Reading a minibinder interface on HicB

An arginine, long and positively charged, stands at one end of a strand in antitoxin HicB from Actinomycetaceae. That strand and a neighbouring helix form the site for a 63-residue minibinder.

Target sequence: MRVMIDVKLNRSGKWWAAEVPVGDRTFYTQGRDLAEVKMMAEDVLKMCAEDETLPNPESMEVNLVLPRAFAADIAAYRSDQEAAQVAAEKSRKTQSTLVVRLRGEGVKVADIAAMLGITKGRVSQLAKA

Starting binder: SNPNQKFLLSTPFKNGTATVEVYLNEDGSYSVDLIYNDGRVIEEVVDTKEEAKKVLAKFLALE

In silico complex, binder last:
């Protein structure tokens, strides 16, 4: 069973400064990049974890918690990314619907391809849906 | 705070009147420093991480 340890990060110059909770005490470490600061935090756990009251340090997993400002910006980016993905899916469904309707009205595959800016092979594919 | 040392960790202790710091030295040894706000330093230098772990625990038990 793995226990997640939340290690809070902040920028300190060119470094990631990390707060590593162990019991009621907080230890501080640092790294030049996220990979290094994760290793440094793991080493803090190995040095500071008690052998009787805490899980085995090797069953602990470090979760890096970005500064709140970074987290907000990343959440906004992911929201925009999801919206773009939803819009693309809607466009694909609209495209499929249009192809089916135009084929049902007798419009030739080549004309549909030209109208929608897609290949004749793609039109044929969508028409079978 | 020796420029020939890699900082590994620190923790405040004794209600903020002292700090314990651990460093990895260039020769592979570990320095475990108990630093009081008045400038006193008690330093133990040991050869292994396991010894450093024991010294760290010893200093923190002085609370």
């Amino acid at each position: 069973m793995r226990v997640m340890i939340d290690v809070k990060l902040n920028r300190s110059g060119k470094w990631w400064a990390a707060e590593v909770p162990v019991g009621d005490r907080t230890f501080y470490t640092q790294g030049r990049d996220l990979a290094e600061v994760k290793m440094m935090a793991e080493d803090v756990l190995k040095m500071c974890a008690e052998d009787e009251t805490l899980p085995n340090p090797e069953s602990m997993e470090v979760n890096l918690v970005l500064p709140r400002a970074f987290a907000a910006d990343i959440a906004a980016y992911r929201s925009d990314q999801e919206a773009a993905q939803v819009a693309a899916e809607k466009s694909r469904k609209t495209q499929s619907t249009l192809v089916v309707r135009l084929r049902g009205e007798g419009v030739k595959v080549a004309d549909i391809a030209a109208m929608l800016g897609i290949t004749k092979g793609r039109v044929s594919q969508l028409a079978k849906a | 705070s020796n420029p020939n040392q890699k900082f590994l960790l620190s923790t405040p202790f004794k209600n903020g009147t002292a700090t314990v710091e651990v460093y990895l030295n260039e020769d592979g040894s570990y320095s475990v420093d108990l630093i009081y706000n008045d400038g006193r330093v008690i330093e133990e230098v040991v050869d292994t991480k396991e010894e450093a772990k024991k010294v760290l625990a010893k200093f923190l038990a002085l609370e």

Every structure and effect on binding here comes from computation, not experiment.

The binder's first strand pairs with the target's, hydrogen bonding to Thr26, Tyr28 and Thr29, while its helix reaches target Met47, Phe27 and Arg25. Each design edits the parent, the best binder so far, which changes only where stated.

Does the binder bind worse after alanine 52 to isoleucine and lysine 53 to phenylalanine? Prediction: yes, far worse. No reliable pose emerges. In the parent's helix, Lys53 rests on target Met47 and Ala52 has no lasting contact. The added bulk may not fit, but neither edit is isolated.

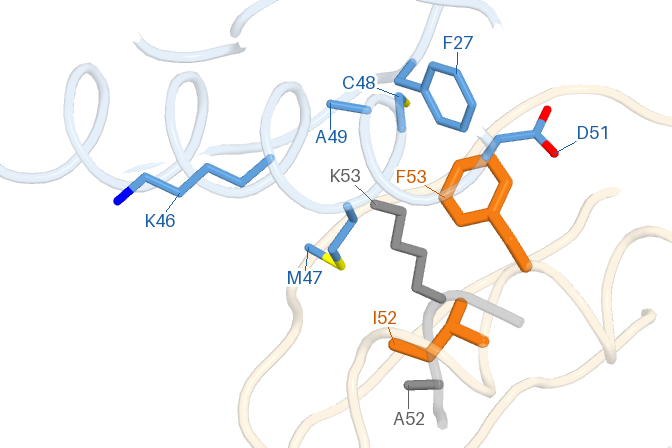
Lysine 53 to phenylalanine and alanine 52 to isoleucine near target Phe27, Lys46 and Met47, with old side chains gray, new ones orange and target residues blue. Throughout, dashed lines are the polar contacts of just the one model drawn; some don't hold up in repeat predictions, and the text doesn't count them.

Do threonine 11 to valine and glutamate 63 to aspartate strengthen binding? Prediction: yes, stronger binding results. Val11 gives up a hydrogen bond to target Thr26 but still lies against Arg25 and Phe27, where a nonpolar branch plausibly suits. The shorter Asp63 keeps the salt bridge to target Arg25 and now nestles against it, and binder Leu60 gains a backbone hydrogen bond there. Both edits carry forward.

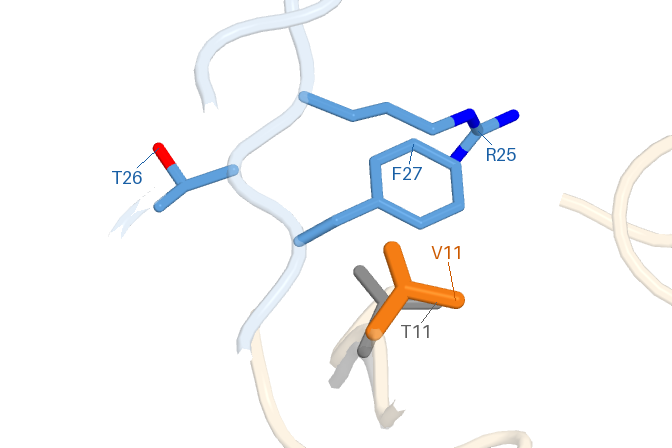
Threonine 11 to valine beside target Arg25, Thr26 and Phe27.

Do phenylalanine 7 to serine and lysine 49 to leucine improve on the parent? Prediction: no, a large step backward. The binder finds no dependable placement. Phe7 covers target Tyr28, Thr29 and Gln30 in the parent, and Lys49 touches Met47. Losing the ring or the charge could be responsible.

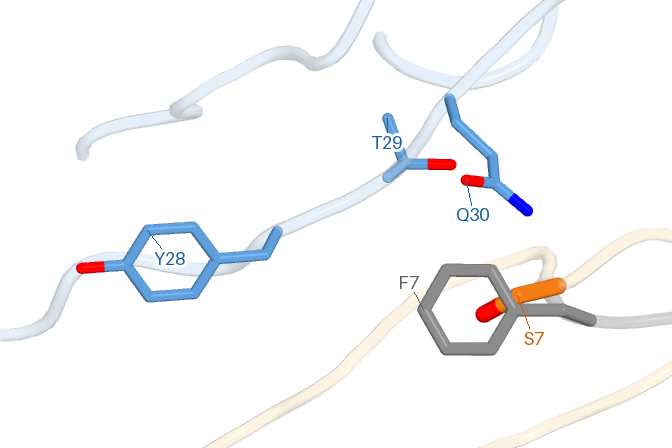
Phenylalanine 7 to serine beside target Tyr28, Thr29 and Gln30.

Would phenylalanine 13 to leucine and aspartate 47 to proline destabilise the complex? Prediction: no, it is likely stabilised. Both lie in binder loops: residue 13 only grazes target Arg25 before and after, and residue 47 stays clear. Binder Lys14 gains a salt bridge with target Asp24, despite approaching the positive Arg25, so the benefit may be indirect. This becomes the parent.

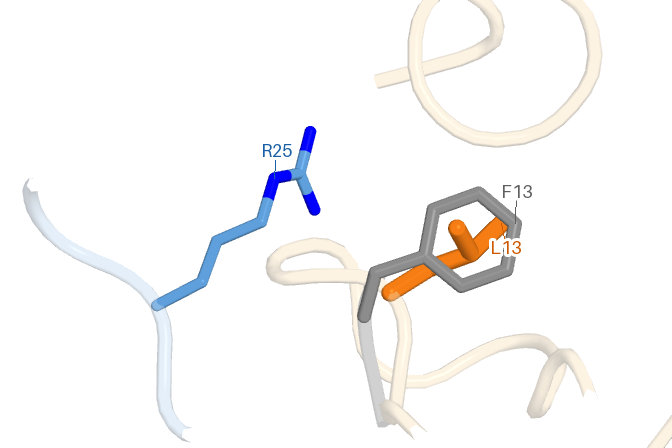
Phenylalanine 13 to leucine near target Arg25.

What do leucine 8 to phenylalanine and leucine 60 to alanine do to target engagement? Prediction: probably weaker engagement. Phe8 reaches target Asp43, Val44 and Met47, but binder Leu9 and Lys49 lose their packing against Met47. Ala60 keeps its backbone bond yet no longer covers target Arg25 and Phe27. The new ring apparently cannot repay these losses.

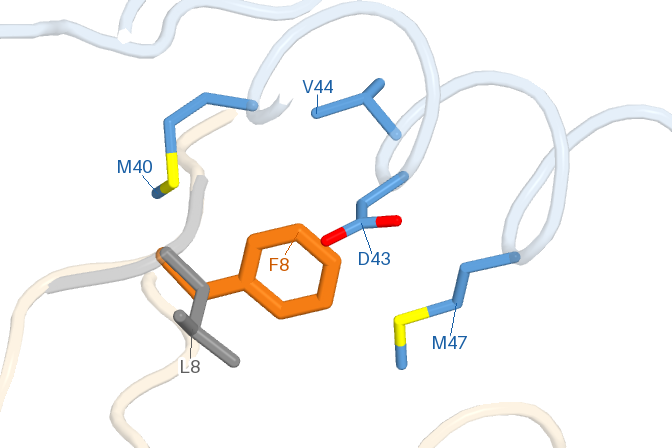
Leucine 8 to phenylalanine beside target Met40, Asp43, Val44 and Met47.

Is binding worse after glutamate 26 to proline and lysine 54 to arginine? Prediction: no, about the same. Binder loop residue 26 stays off the interface, and Arg54 drops only a glancing contact with target Glu50.

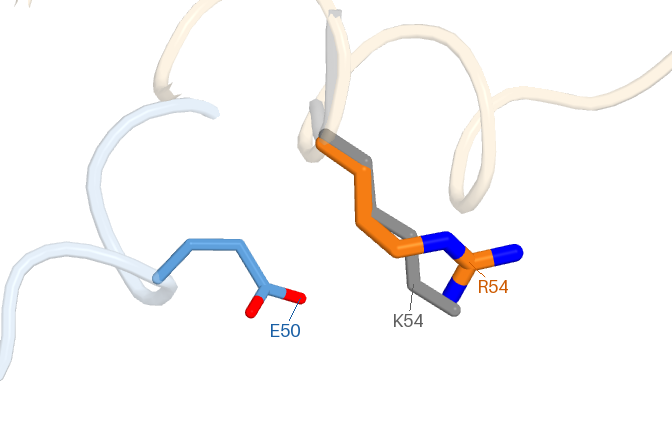
Lysine 54 to arginine near target Glu50.

Do asparagine 2 to serine and lysine 54 to arginine bring stronger binding? Prediction: no, it matches the parent. Neither new residue holds on to the target. Binder Lys49 loses its salt bridge with target Asp43, suggesting that this pairing is dispensable.

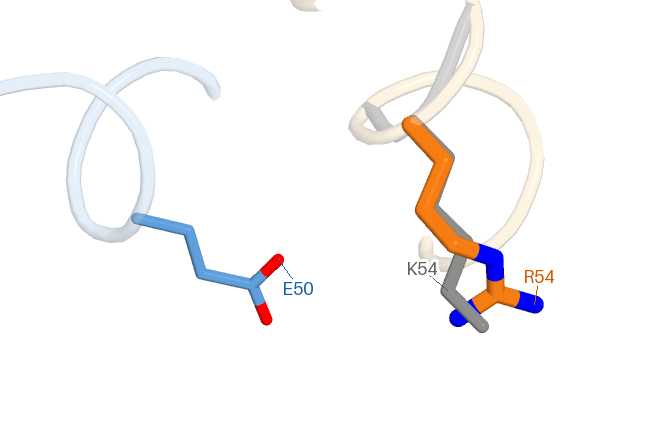
Lysine 54 to arginine beside target Glu50.

Are proline 12 to isoleucine and alanine 52 to glutamine an improvement? Prediction: no, a step backward. Pro12, on the binder strand, sits against target Tyr28, whereas Ile12 merely brushes Arg25. Gln52, like alanine, hardly reaches target Met47, and binder Leu56 leaves it. Proline stacks well on aromatic rings, so that loss may matter.

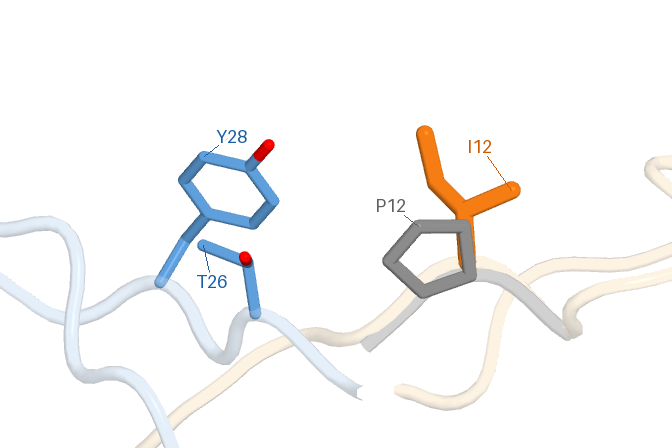
Proline 12 to isoleucine near target Thr26 and Tyr28.

Would serine 10 to alanine and aspartate 63 to glutamate destabilise the complex? Prediction: no, stability likely stays the same. Residue 10 binds target Tyr28 backbone to backbone, which alanine does equally well. Glu63 lets go of target Arg25 without evident cost, so that salt bridge seems optional.

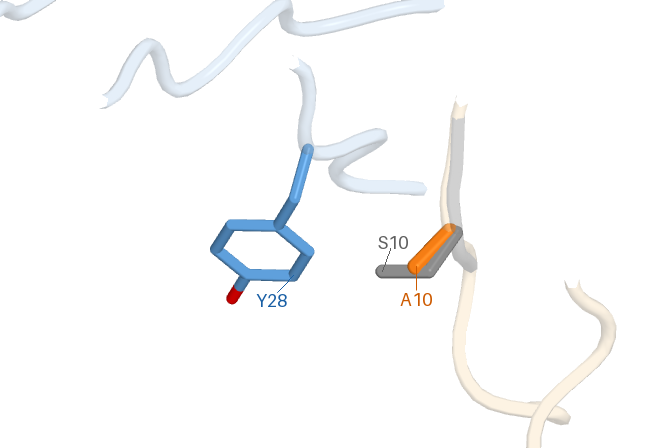
Serine 10 to alanine beside target Tyr28.

How do leucine 8 to methionine and alanine 52 to tyrosine affect engagement? Prediction: probably no change. Met8 keeps the backbone bond to target Thr29 and adds contact with Met40, while Tyr52 settles on Met47. However, binder Lys49 leaves target Met47 and binder Leu60 leaves Phe27, perhaps cancelling the gains.

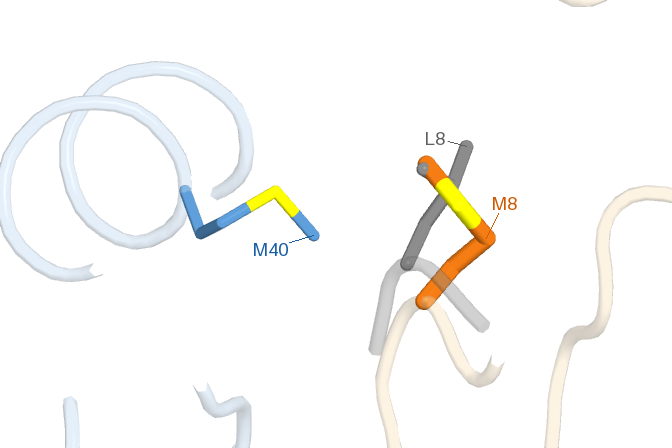
Leucine 8 to methionine beside target Met40.

Does the binder fare worse after leucine 9 to glutamine and lysine 49 to glutamate? Prediction: yes, far worse. No trustworthy complex forms. The parent's Leu9 fits among target Phe27, Val44 and Met47, a greasy patch ill suited to an amide. Glu49 would meet target Asp43 with a like charge. Either could be damaging.

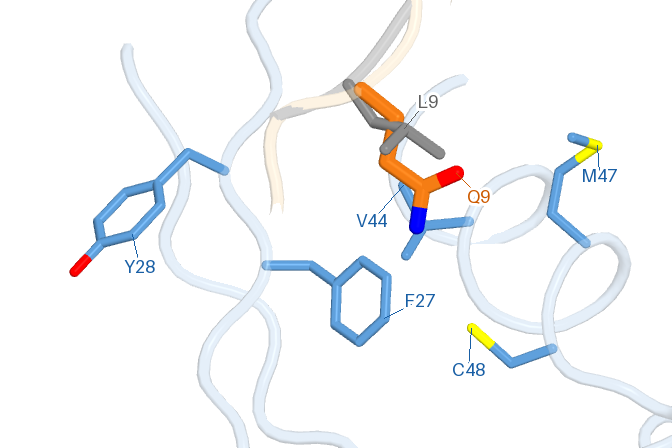
Leucine 9 to glutamine, overlaid on the parent's pose, among target Phe27, Val44 and Met47.

Do phenylalanine 7 to leucine and valine 11 to histidine strengthen binding? Prediction: no, binding weakens. Leu7 trades target Thr29 and Gln30 for Tyr28. His11 keeps valine's contacts and adds hydrogen bonds to target Arg25 and Thr26, but binder Leu9 slips off Met47. The polar gains seem not to offset the altered packing.

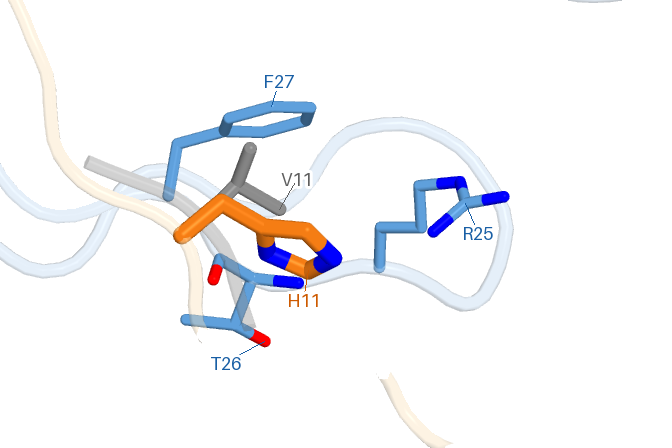
Valine 11 to histidine beside target Arg25, Thr26 and Phe27.

Do glutamate 50 to glutamine and lysine 53 to phenylalanine improve on the parent? Prediction: no, roughly equal. Gln50 removes a repulsion with the target's own Glu50 and touches Met47. Phe53 lies on target Met47 and Leu54, but binder Leu9 loses Phe27 and Val44. Phe53 is tolerated here, casting suspicion on Ile52, or the combination, in the first design.

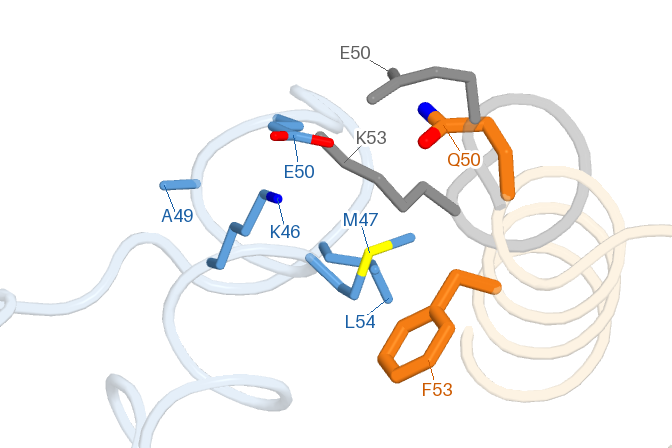
Lysine 53 to phenylalanine and glutamate 50 to glutamine near target Met47, Glu50 and Leu54.

Would valine 11 to serine and lysine 53 to glutamate destabilise the complex? Prediction: yes, it is likely destabilised. Ser11 bonds to the backbone of target Thr26 but no longer packs against Arg25. Glu53 still touches target Met47 while bringing a negative charge near Glu50. Lost packing and repulsion may both contribute.

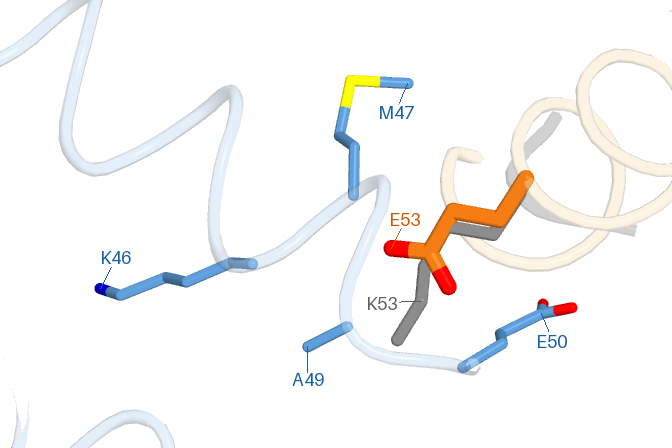
Lysine 53 to glutamate near target Met47 and Glu50.

What follows for engagement from leucine 60 to proline and aspartate 63 to asparagine? Prediction: probably far weaker engagement. Pro60 stays with target Arg25 but loses Phe27, and proline tends to break helices. The uncharged Asn63 forfeits the salt bridge to target Arg25.

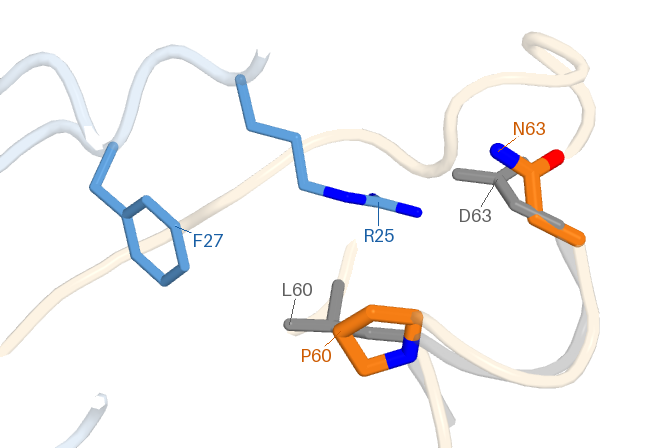
Leucine 60 to proline and aspartate 63 to asparagine near target Arg25 and Phe27.

Is binding worse after alanine 52 to asparagine and leucine 60 to proline? Prediction: yes, far worse. The model offers no credible pose. Ala52 only skims target Met47 in the parent, while Leu60 covers Arg25 and Phe27. Both Pro60 designs fare badly, suggesting that this position needs helix-friendly packing.

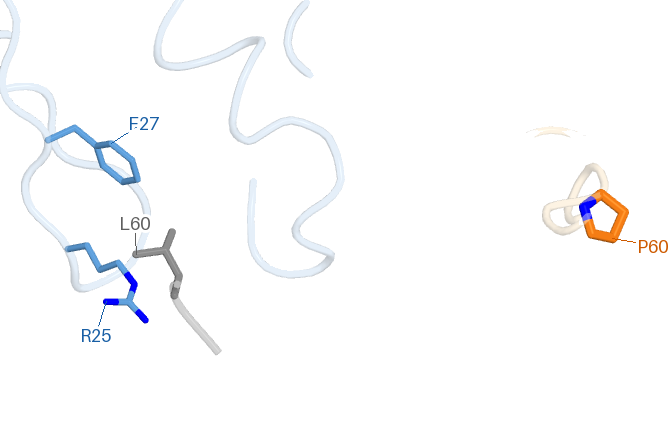
Leucine 60 to proline, overlaid on the parent's pose, beside target Arg25 and Phe27.

Do valine 11 to lysine and leucine 13 to alanine yield stronger binding? Prediction: no, binding weakens greatly. The binder's placement becomes uncertain. Lys11 would put a long, positive side chain where valine fits against target Phe27 and the positive Arg25. That seems the likelier cause, since Leu13 scarcely meets the target.

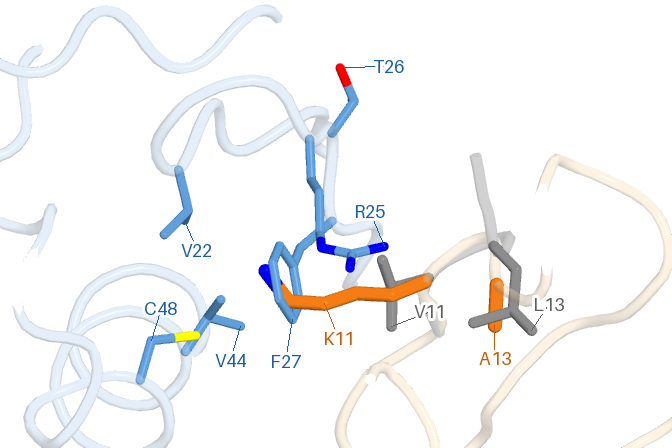
Valine 11 to lysine and leucine 13 to alanine, overlaid on the parent's pose, near target Arg25, Thr26 and Phe27.

Are lysine 54 to asparagine and aspartate 63 to leucine an improvement? Prediction: no, a step backward. Asn54 loses a faint contact with target Glu50, as Arg54 did harmlessly. Leu63 cannot form a salt bridge and only grazes target Arg25. Since Glu63 was tolerated without that bridge, a nearby negative charge may be what counts.

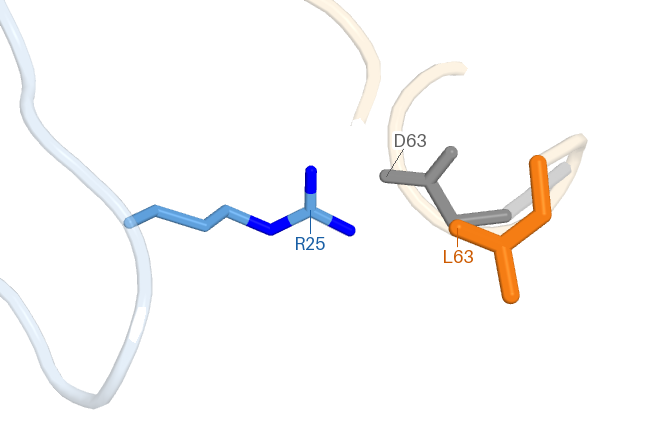
Aspartate 63 to leucine beside target Arg25.

The best design is the fourth, carrying Val11, Leu13, Pro47 and Asp63. It is predicted to bind far better than the start, with a confidently modelled interface.

Final binder: SNPNQKFLLSVPLKNGTATVEVYLNEDGSYSVDLIYNDGRVIEEVVPTKEEAKKVLAKFLALD

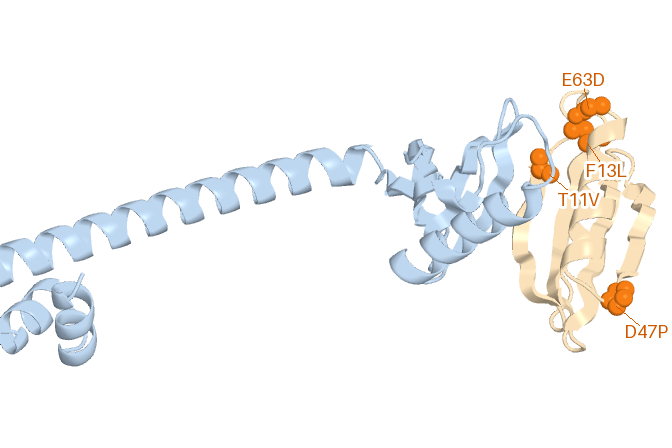
The final complex, target pale blue and binder pale orange, with side chains that differ from the start as orange spheres.

What does this target want? Because edits come in pairs, single-position preferences remain inferences. The predictions favor a binder strand paired through residues 8 and 10 with target Thr29 and Tyr28, flanked by an aromatic Phe7 and by Pro12 against target Tyr28. They favor nonpolar side chains on the target's Phe27, Val44 and Met47 patch: Leu9, a compact, branched Val11, and Leu56 and Leu60 from the helix.

Around the edges, they favor an acid at binder 63 near target Arg25, and lysines at binder 14 and 49 near target Asp24 and Asp43. Binder positions 2, 26 and 54 appear permissive. They disfavor a polar residue at 9, histidine, serine or lysine at 11, proline or alanine at 60, and acids at 49 or 53, which face the target's acidic residues.